The target is an anti-sigma factor antagonist from Peptoniphilaceae.

Target sequence: MSFQIARQYDEDENLLVLKPKGELDITSTPDFKRVGEREYEKYKTDILINAEDLIYMDSTGLGAFIYLLKLCKDDNKKIKIINMKKSIRKLFTITQLDNLFIFEGEENE

Starting nanobody, numbered sequentially along the chain: QVQLQESGGGLVQAGDSLRLSCTTSGSVSSADWAGWFRQAPGEEREFGASIYGSDITLYADSVKGRFTISRDNAKNTVYLQMNSLKAEDTAVYYCAALFRSPRIGGEDSLYWGQGTQVTVSS

Backbone model:
Amino acid sequence: MSFQIARQYDEDENLLVLKPKGELDITSTPDFKRVGEREYEKYKTDILINAEDLIYMDSTGLGAFIYLLKLCKDDNKKIKIINMKKSIRKLFTITQLDNLFIFEGEENE
Amino acid sequence: QVQLQESGGGLVQAGDSLRLSCTTSGSVSSADWAGWFRQAPGEEREFGASIYGSDITLYADSVKGRFTISRDNAKNTVYLQMNSLKAEDTAVYYCAALFRSPRIGGEDSLYWGQGTQVTVSS
Repeated sequence: MSFQIARQYDEDENLLVLKPKGELDITSTPDFKRVGEREYEKYKTDILINAEDLIYMDSTGLGAFIYLLKLCKDDNKKIKIINMKKSIRKLFTITQLDNLFIFEGEENE
Repeated sequence: QVQLQESGGGLVQAGDSLRLSCTTSGSVSSADWAGWFRQAPGEEREFGASIYGSDITLYADSVKGRFTISRDNAKNTVYLQMNSLKAEDTAVYYCAALFRSPRIGGEDSLYWGQGTQVTVSS
């Protein structure tokens, strides 16, 4: 209800784009993992996550990002994240997982 | 009240193995995420390995294939099995764990251990 994920494969860039919207917590993380895995297994490309509409995330949601990263690293693929709010990016910073994802641009508030 | 305690460090020779343990006290639940980091003399602390849940593991390229992270929730312990140790693995090893708030919508908490020294002589 409060969580949605848009997905698009960009043929020109050979890039899978995921756009989570809402709150990523224990109730919504299964959907994000399921859709992310399904789309990744279909295309097997680098992933761009546009987090502009991601309002909230806890450690459960962090688990979904880690899961997708593991899939990508096993195939030598990368995950780039854009437009993530400072408050959410904090979870990546305190765990130092921000060194494993590619964050682009200045942080949005 | 949550405290993390590392153990298992020591002085070994290149090629040896060590198993580090990180035991949690003061928690009513298991950590969602746990990790091992290391800091060599004169360097910044770097990521080594992490585990989410029971089986989602990540490794830094420098240790992949030689180190294995695992956990035993019944003992509230996270392990780092370090095989084929090299002199460049010499560092203080820290464990970290991220716990979900006991309240729905609450703030997650990250805790660090005090570190355990691993010294690998050639």

The structures and binding effects here may be plausible, but all are computed and none is measured.

## Candidate 1

Does Y to Q at position 52 improve or worsen binding?

Prediction: Neither; it looks neutral.

In the binder's CDR2, Y52 rests against target G63 and I66. Glutamine keeps both contacts and hydrogen-bonds to the backbone of target S59, so a ring seems dispensable. The starting design remains the template, the best design so far, on which each candidate is built.

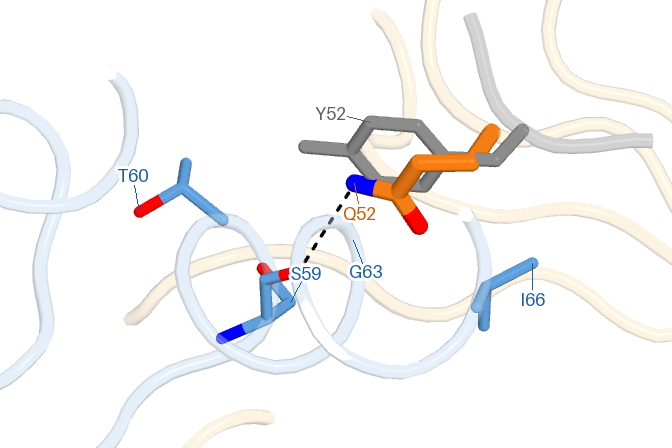
Y to Q at position 52, with the old side chain gray, the new one orange, and target S59, G63 and I66 blue. The close-ups each come from a single predicted structure, whose polar contacts are dashed; the text follows the consensus of the predictions, so the two can differ.

## Candidate 2

Is D to K at position 108 likely to harm binding?

Prediction: Yes, severely.

D108, in CDR3, lies against target D58 and S59 and hydrogen-bonds to the S59 backbone. With lysine, no reliable complex emerges, perhaps because an amine cannot replace a carboxylate as a hydrogen-bond acceptor.

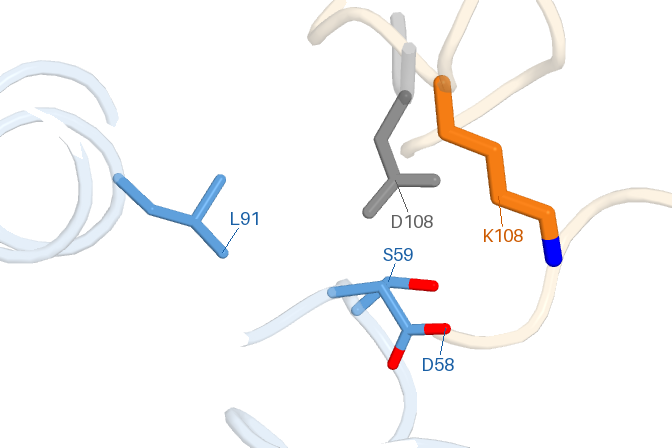
D to K at position 108, near target D58, S59 and L91.

## Candidate 3

Does D to R at position 108 make a stronger binder than the template, or a weaker one?

Prediction: A much weaker one.

Arginine also leaves the binding arrangement uncertain. A positive charge beside target D58 might look attractive, but both results suggest that the short acid's fit against S59 matters more.

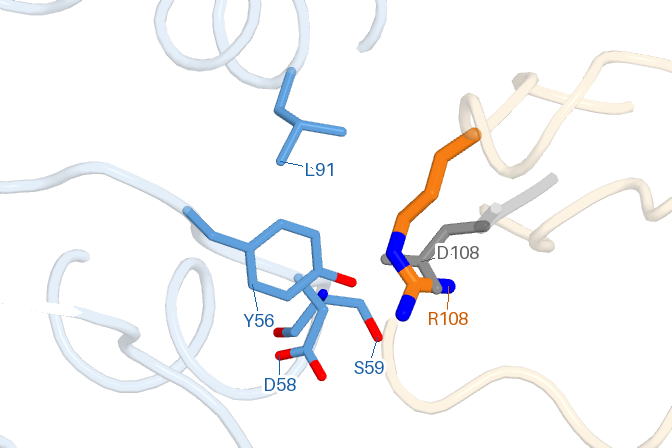
D to R at position 108, near target D58, S59 and L91.

## Candidate 4

Can you tell whether R to L at position 100 helps or hurts binding?

Prediction: It hurts greatly.

R100, in CDR3, hydrogen-bonds to target T60. Leucine's side chain cannot, and the model finds no convincing placement for the binder. This spot probably needs a polar group.

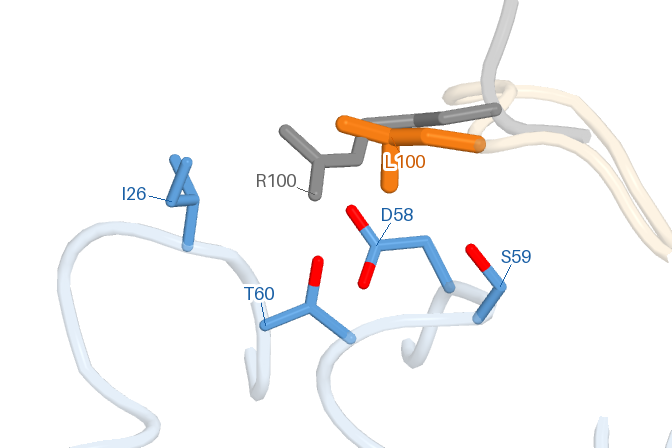
R to L at position 100, near target D58, S59 and T60.

## Candidate 5

Is T to P at position 57 likely to be harmful?

Prediction: No, likely neutral.

Either residue at this CDR2 position only grazes target K70, so there may be little to lose. Binder D108 adds contact with target L91, without evident benefit. The template stays.

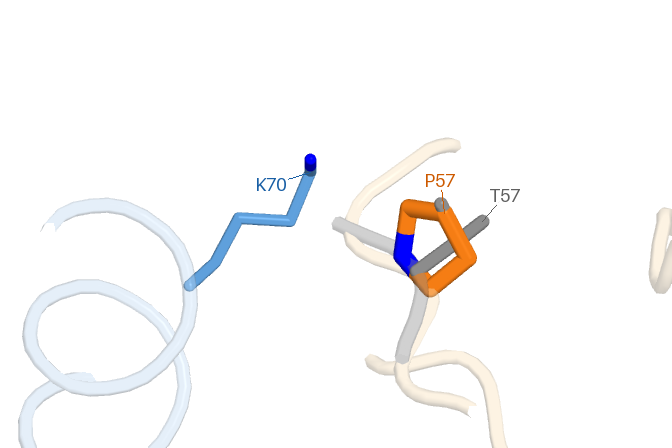
T to P at position 57, beside target K70.

## Candidate 6

With L to I at position 58 and L to E at position 98, is the binder stronger or weaker?

Prediction: Far weaker.

In the template, CDR2's L58 meets target I66 and L69, while CDR3's L98 meets target S59 and L91. The candidate cannot be placed reliably. Burying a charge against L91 could be costly, but neither change is tested alone.

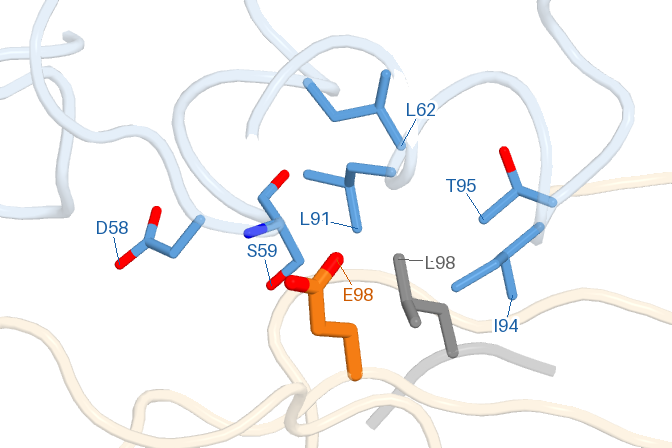
L to E at position 98, near target S59, L91 and T95.

## Candidate 7

Do L to F at position 98 and G to Q at position 106 improve or worsen binding?

Prediction: They worsen it.

Both lie in CDR3. Phenylalanine keeps leucine's contacts and also reaches target L62, while glutamine loses glycine's faint touch on target Y56. Binder L110 gains target T95, but binder D108 loses its hydrogen bond and packing with target S59. That loss may outweigh the gains, though either change could cause it.

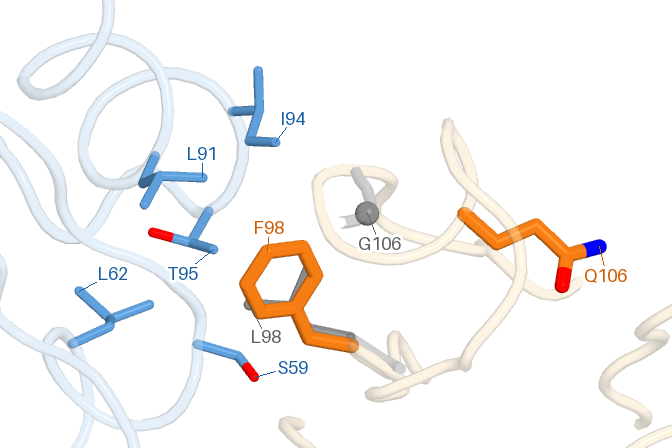
L to F at position 98 and G to Q at position 106, with target S59, L62 and L91.

## Candidate 8

Would Y to L at position 52 be harmful to binding?

Prediction: Yes, likely harmful.

Leucine keeps target G63 but loses I66. Tyrosine and glutamine both reach I66 and carry polar tips, so length or polarity may count for more here than hydrophobicity.

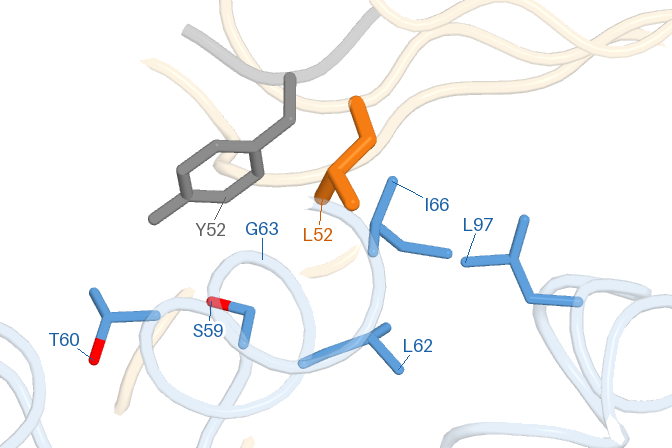
Y to L at position 52, near target G63 and I66.

## Candidate 9

Which better describes I to L at position 56: a stronger binder or a weaker one?

Prediction: A stronger binder.

This CDR2 residue still sits against target I66 and Y67, and now meets K70 too. Leucine branches farther from the backbone, which may let it reach the lysine's hydrocarbon stem. This candidate becomes the template.

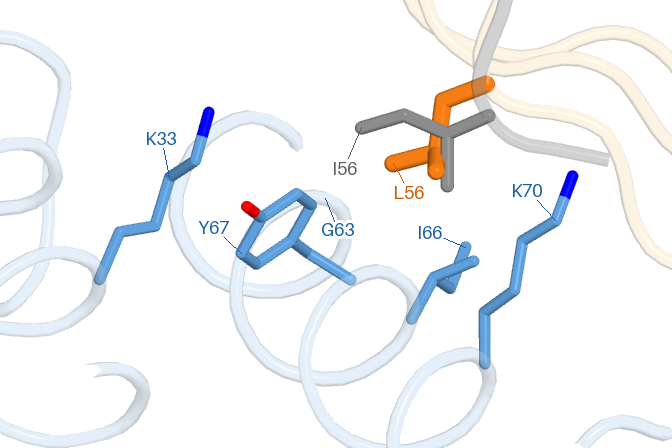
I to L at position 56, near target I66, Y67 and K70.

## Candidate 10

Does A to P at position 31 help or hurt binding?

Prediction: It hurts.

Neither residue at this CDR1 position has lasting contact with the target, so contacts offer no explanation. Proline may constrain the loop that carries binder D32 and W33.

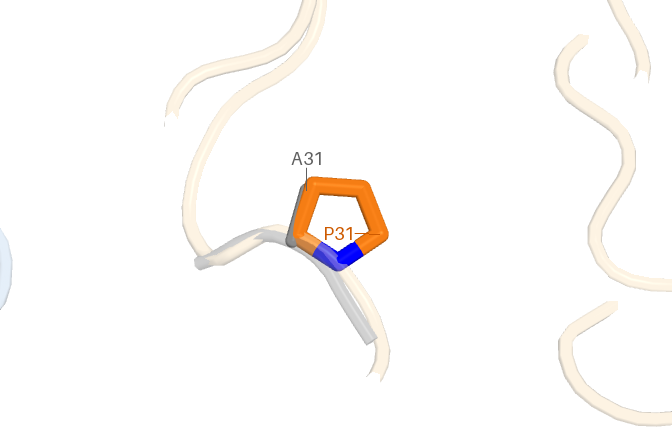
A to P at position 31, with no target residue close enough to draw.

## Candidate 11

Is L to A at position 110 likely to harm binding?

Prediction: No, likely highly beneficial.

Alanine keeps this CDR3 position's contact with target I94, and the interface shifts elsewhere. Binder W33 gains target L97, and framework K64 forms a salt bridge with target D74. Binder L58 trades target I66 and L69 for K73, while binder R100 stops packing against target D58. The smaller side chain may let the nanobody settle into a better fit. This is the new template.

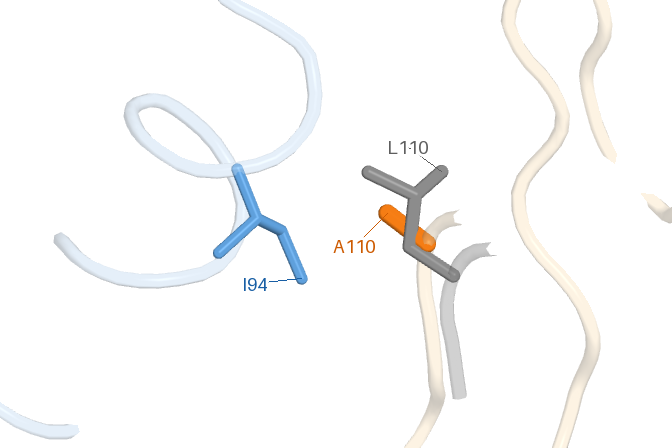
L to A at position 110, beside target I94.

## Candidate 12

Does G to D at position 106 give a stronger or a weaker binder?

Prediction: Neither; it binds equivalently.

Glycine only brushes target Y56, and aspartate makes no persistent contact. The position seems peripheral, and the template stands.

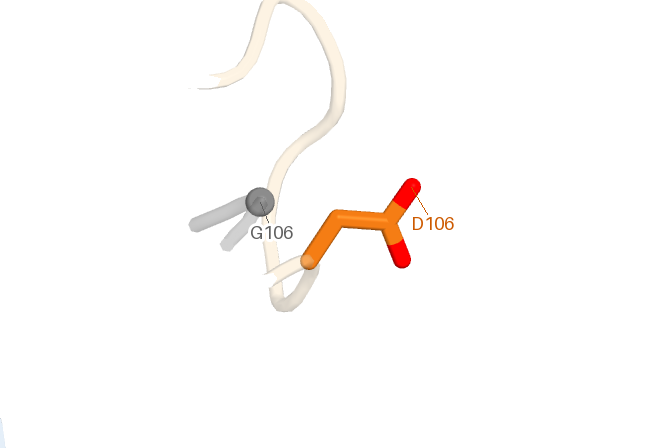
G to D at position 106, with no target residue within drawing range.

## Candidate 13

Can you tell whether D to R at position 32 improves or worsens binding?

Prediction: Neither; it looks neutral.

D32, in CDR1, packs against target S59 and hydrogen-bonds to it. Arginine does both and also bonds to target T60. Binder Y52 gains target I66, and binder D108 adds a bond to S59, without net benefit. Charge seems unimportant here, and the template keeps D32.

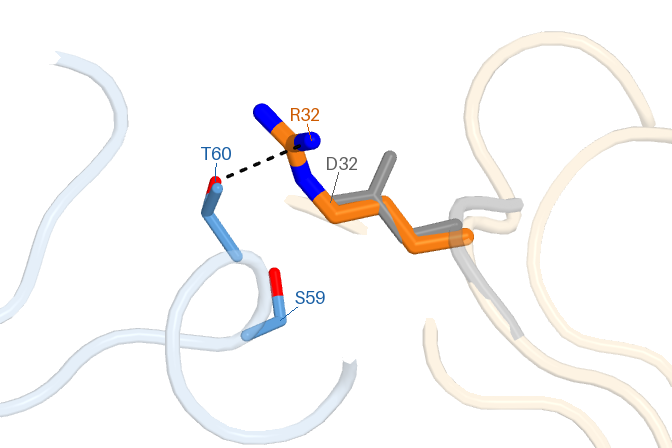
D to R at position 32, beside target S59 and T60.

## Candidate 14

Is D to G at position 32 likely to be harmful?

Prediction: Yes, very harmful.

Glycine loses hold of target S59, and framework W112 loses target T95. A new bond from binder D108 to S59 does not compensate. Position 32 apparently needs a side chain that reaches S59, though glycine may also loosen the loop.

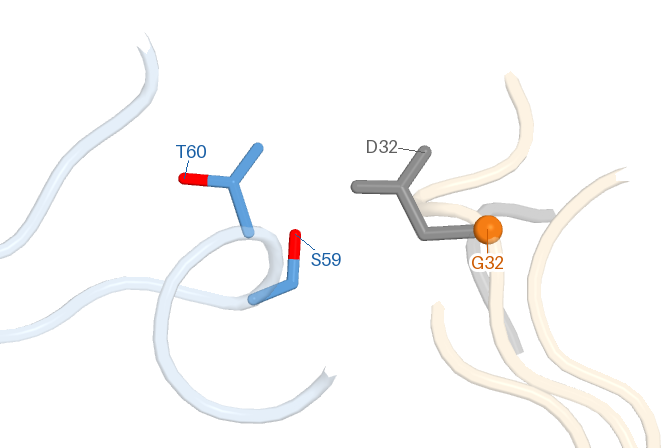
D to G at position 32, beside target S59 and T60.

## Candidate 15

With S to D at position 54 and S to K at position 109, is the binder stronger or weaker?

Prediction: Stronger.

Neither position, in CDR2 and CDR3 respectively, steadily touches the target before or after. Binder L56 picks up packing against target K70, as in candidate 9. The benefit may be indirect, through loop shape or charge, and cannot be assigned to either change. Both enter the template.

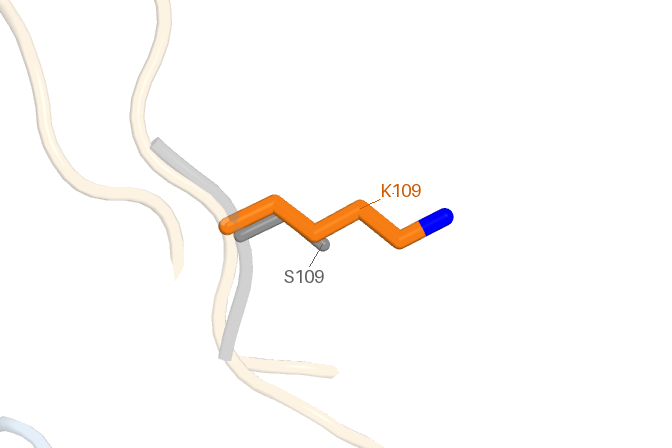
S to K at position 109, with no target residue near enough to show.

## Candidate 16

Do L to S at position 98 and A to M at position 110 improve or worsen binding?

Prediction: They worsen it sharply.

In the template, L98 lies against target S59 and T95, and A110 against target I94. The candidate yields no trustworthy complex. Serine may leave a gap and methionine may restore unwelcome bulk, but their effects cannot be separated.

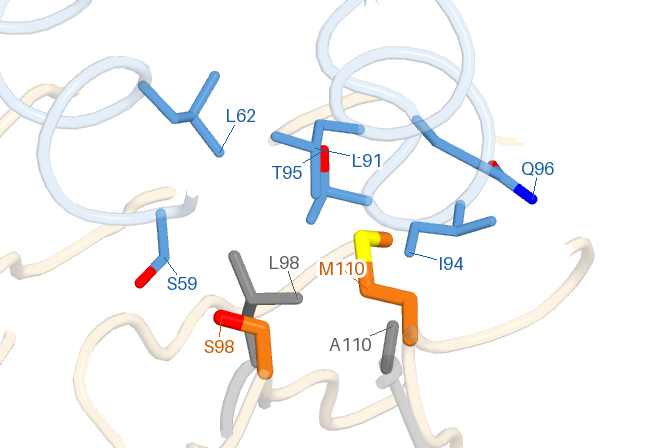
L to S at position 98 and A to M at position 110, laid onto the template's pose near target S59, I94 and T95.

## What the target wants

Candidate 15 is the best design, predicted to bind far better than the start. It carries S to D at position 54, I to L at position 56, S to K at position 109 and L to A at position 110.

Final sequence: QVQLQESGGGLVQAGDSLRLSCTTSGSVSSADWAGWFRQAPGEEREFGASIYGDDLTLYADSVKGRFTISRDNAKNTVYLQMNSLKAEDTAVYYCAALFRSPRIGGEDKAYWGQGTQVTVSS

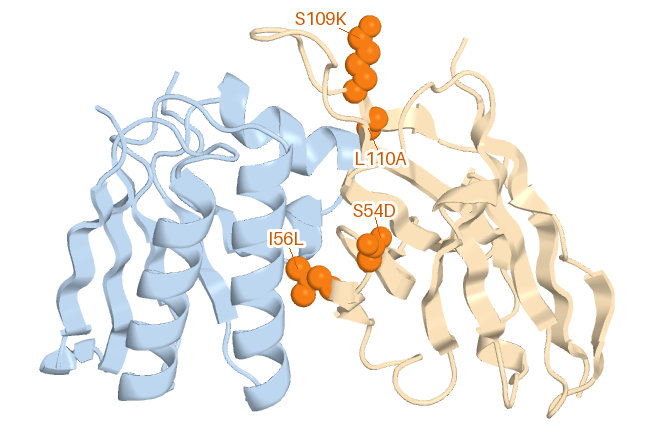
The final complex, with the target pale blue, the binder pale orange and the changed side chains as orange spheres.

Around target S59, the predictions favor hydrogen-bonding side chains: aspartate at binder position 108, aspartate or arginine at 32, and tyrosine or glutamine at 52. They also favor keeping binder R100, although its bond to T60 is not among the final contacts.

Along the target's helices, they favor well-fitted nonpolar residues: leucine at 56 against I66, Y67 and K70, and a small alanine at 110 against I94. Leucine is the safest choice at 98, though its replacements come only in paired changes. Binder W33, F37, F47 and W112 cover the target stretch from I94 to L100, and binder D61, K64 and E107 form salt bridges with target K73, D74 and K90, respectively. None of these is varied.

The predictions argue against a positive charge at 108, leucine at 52 or 100, glycine at 32, proline at 31 and bulk at 110.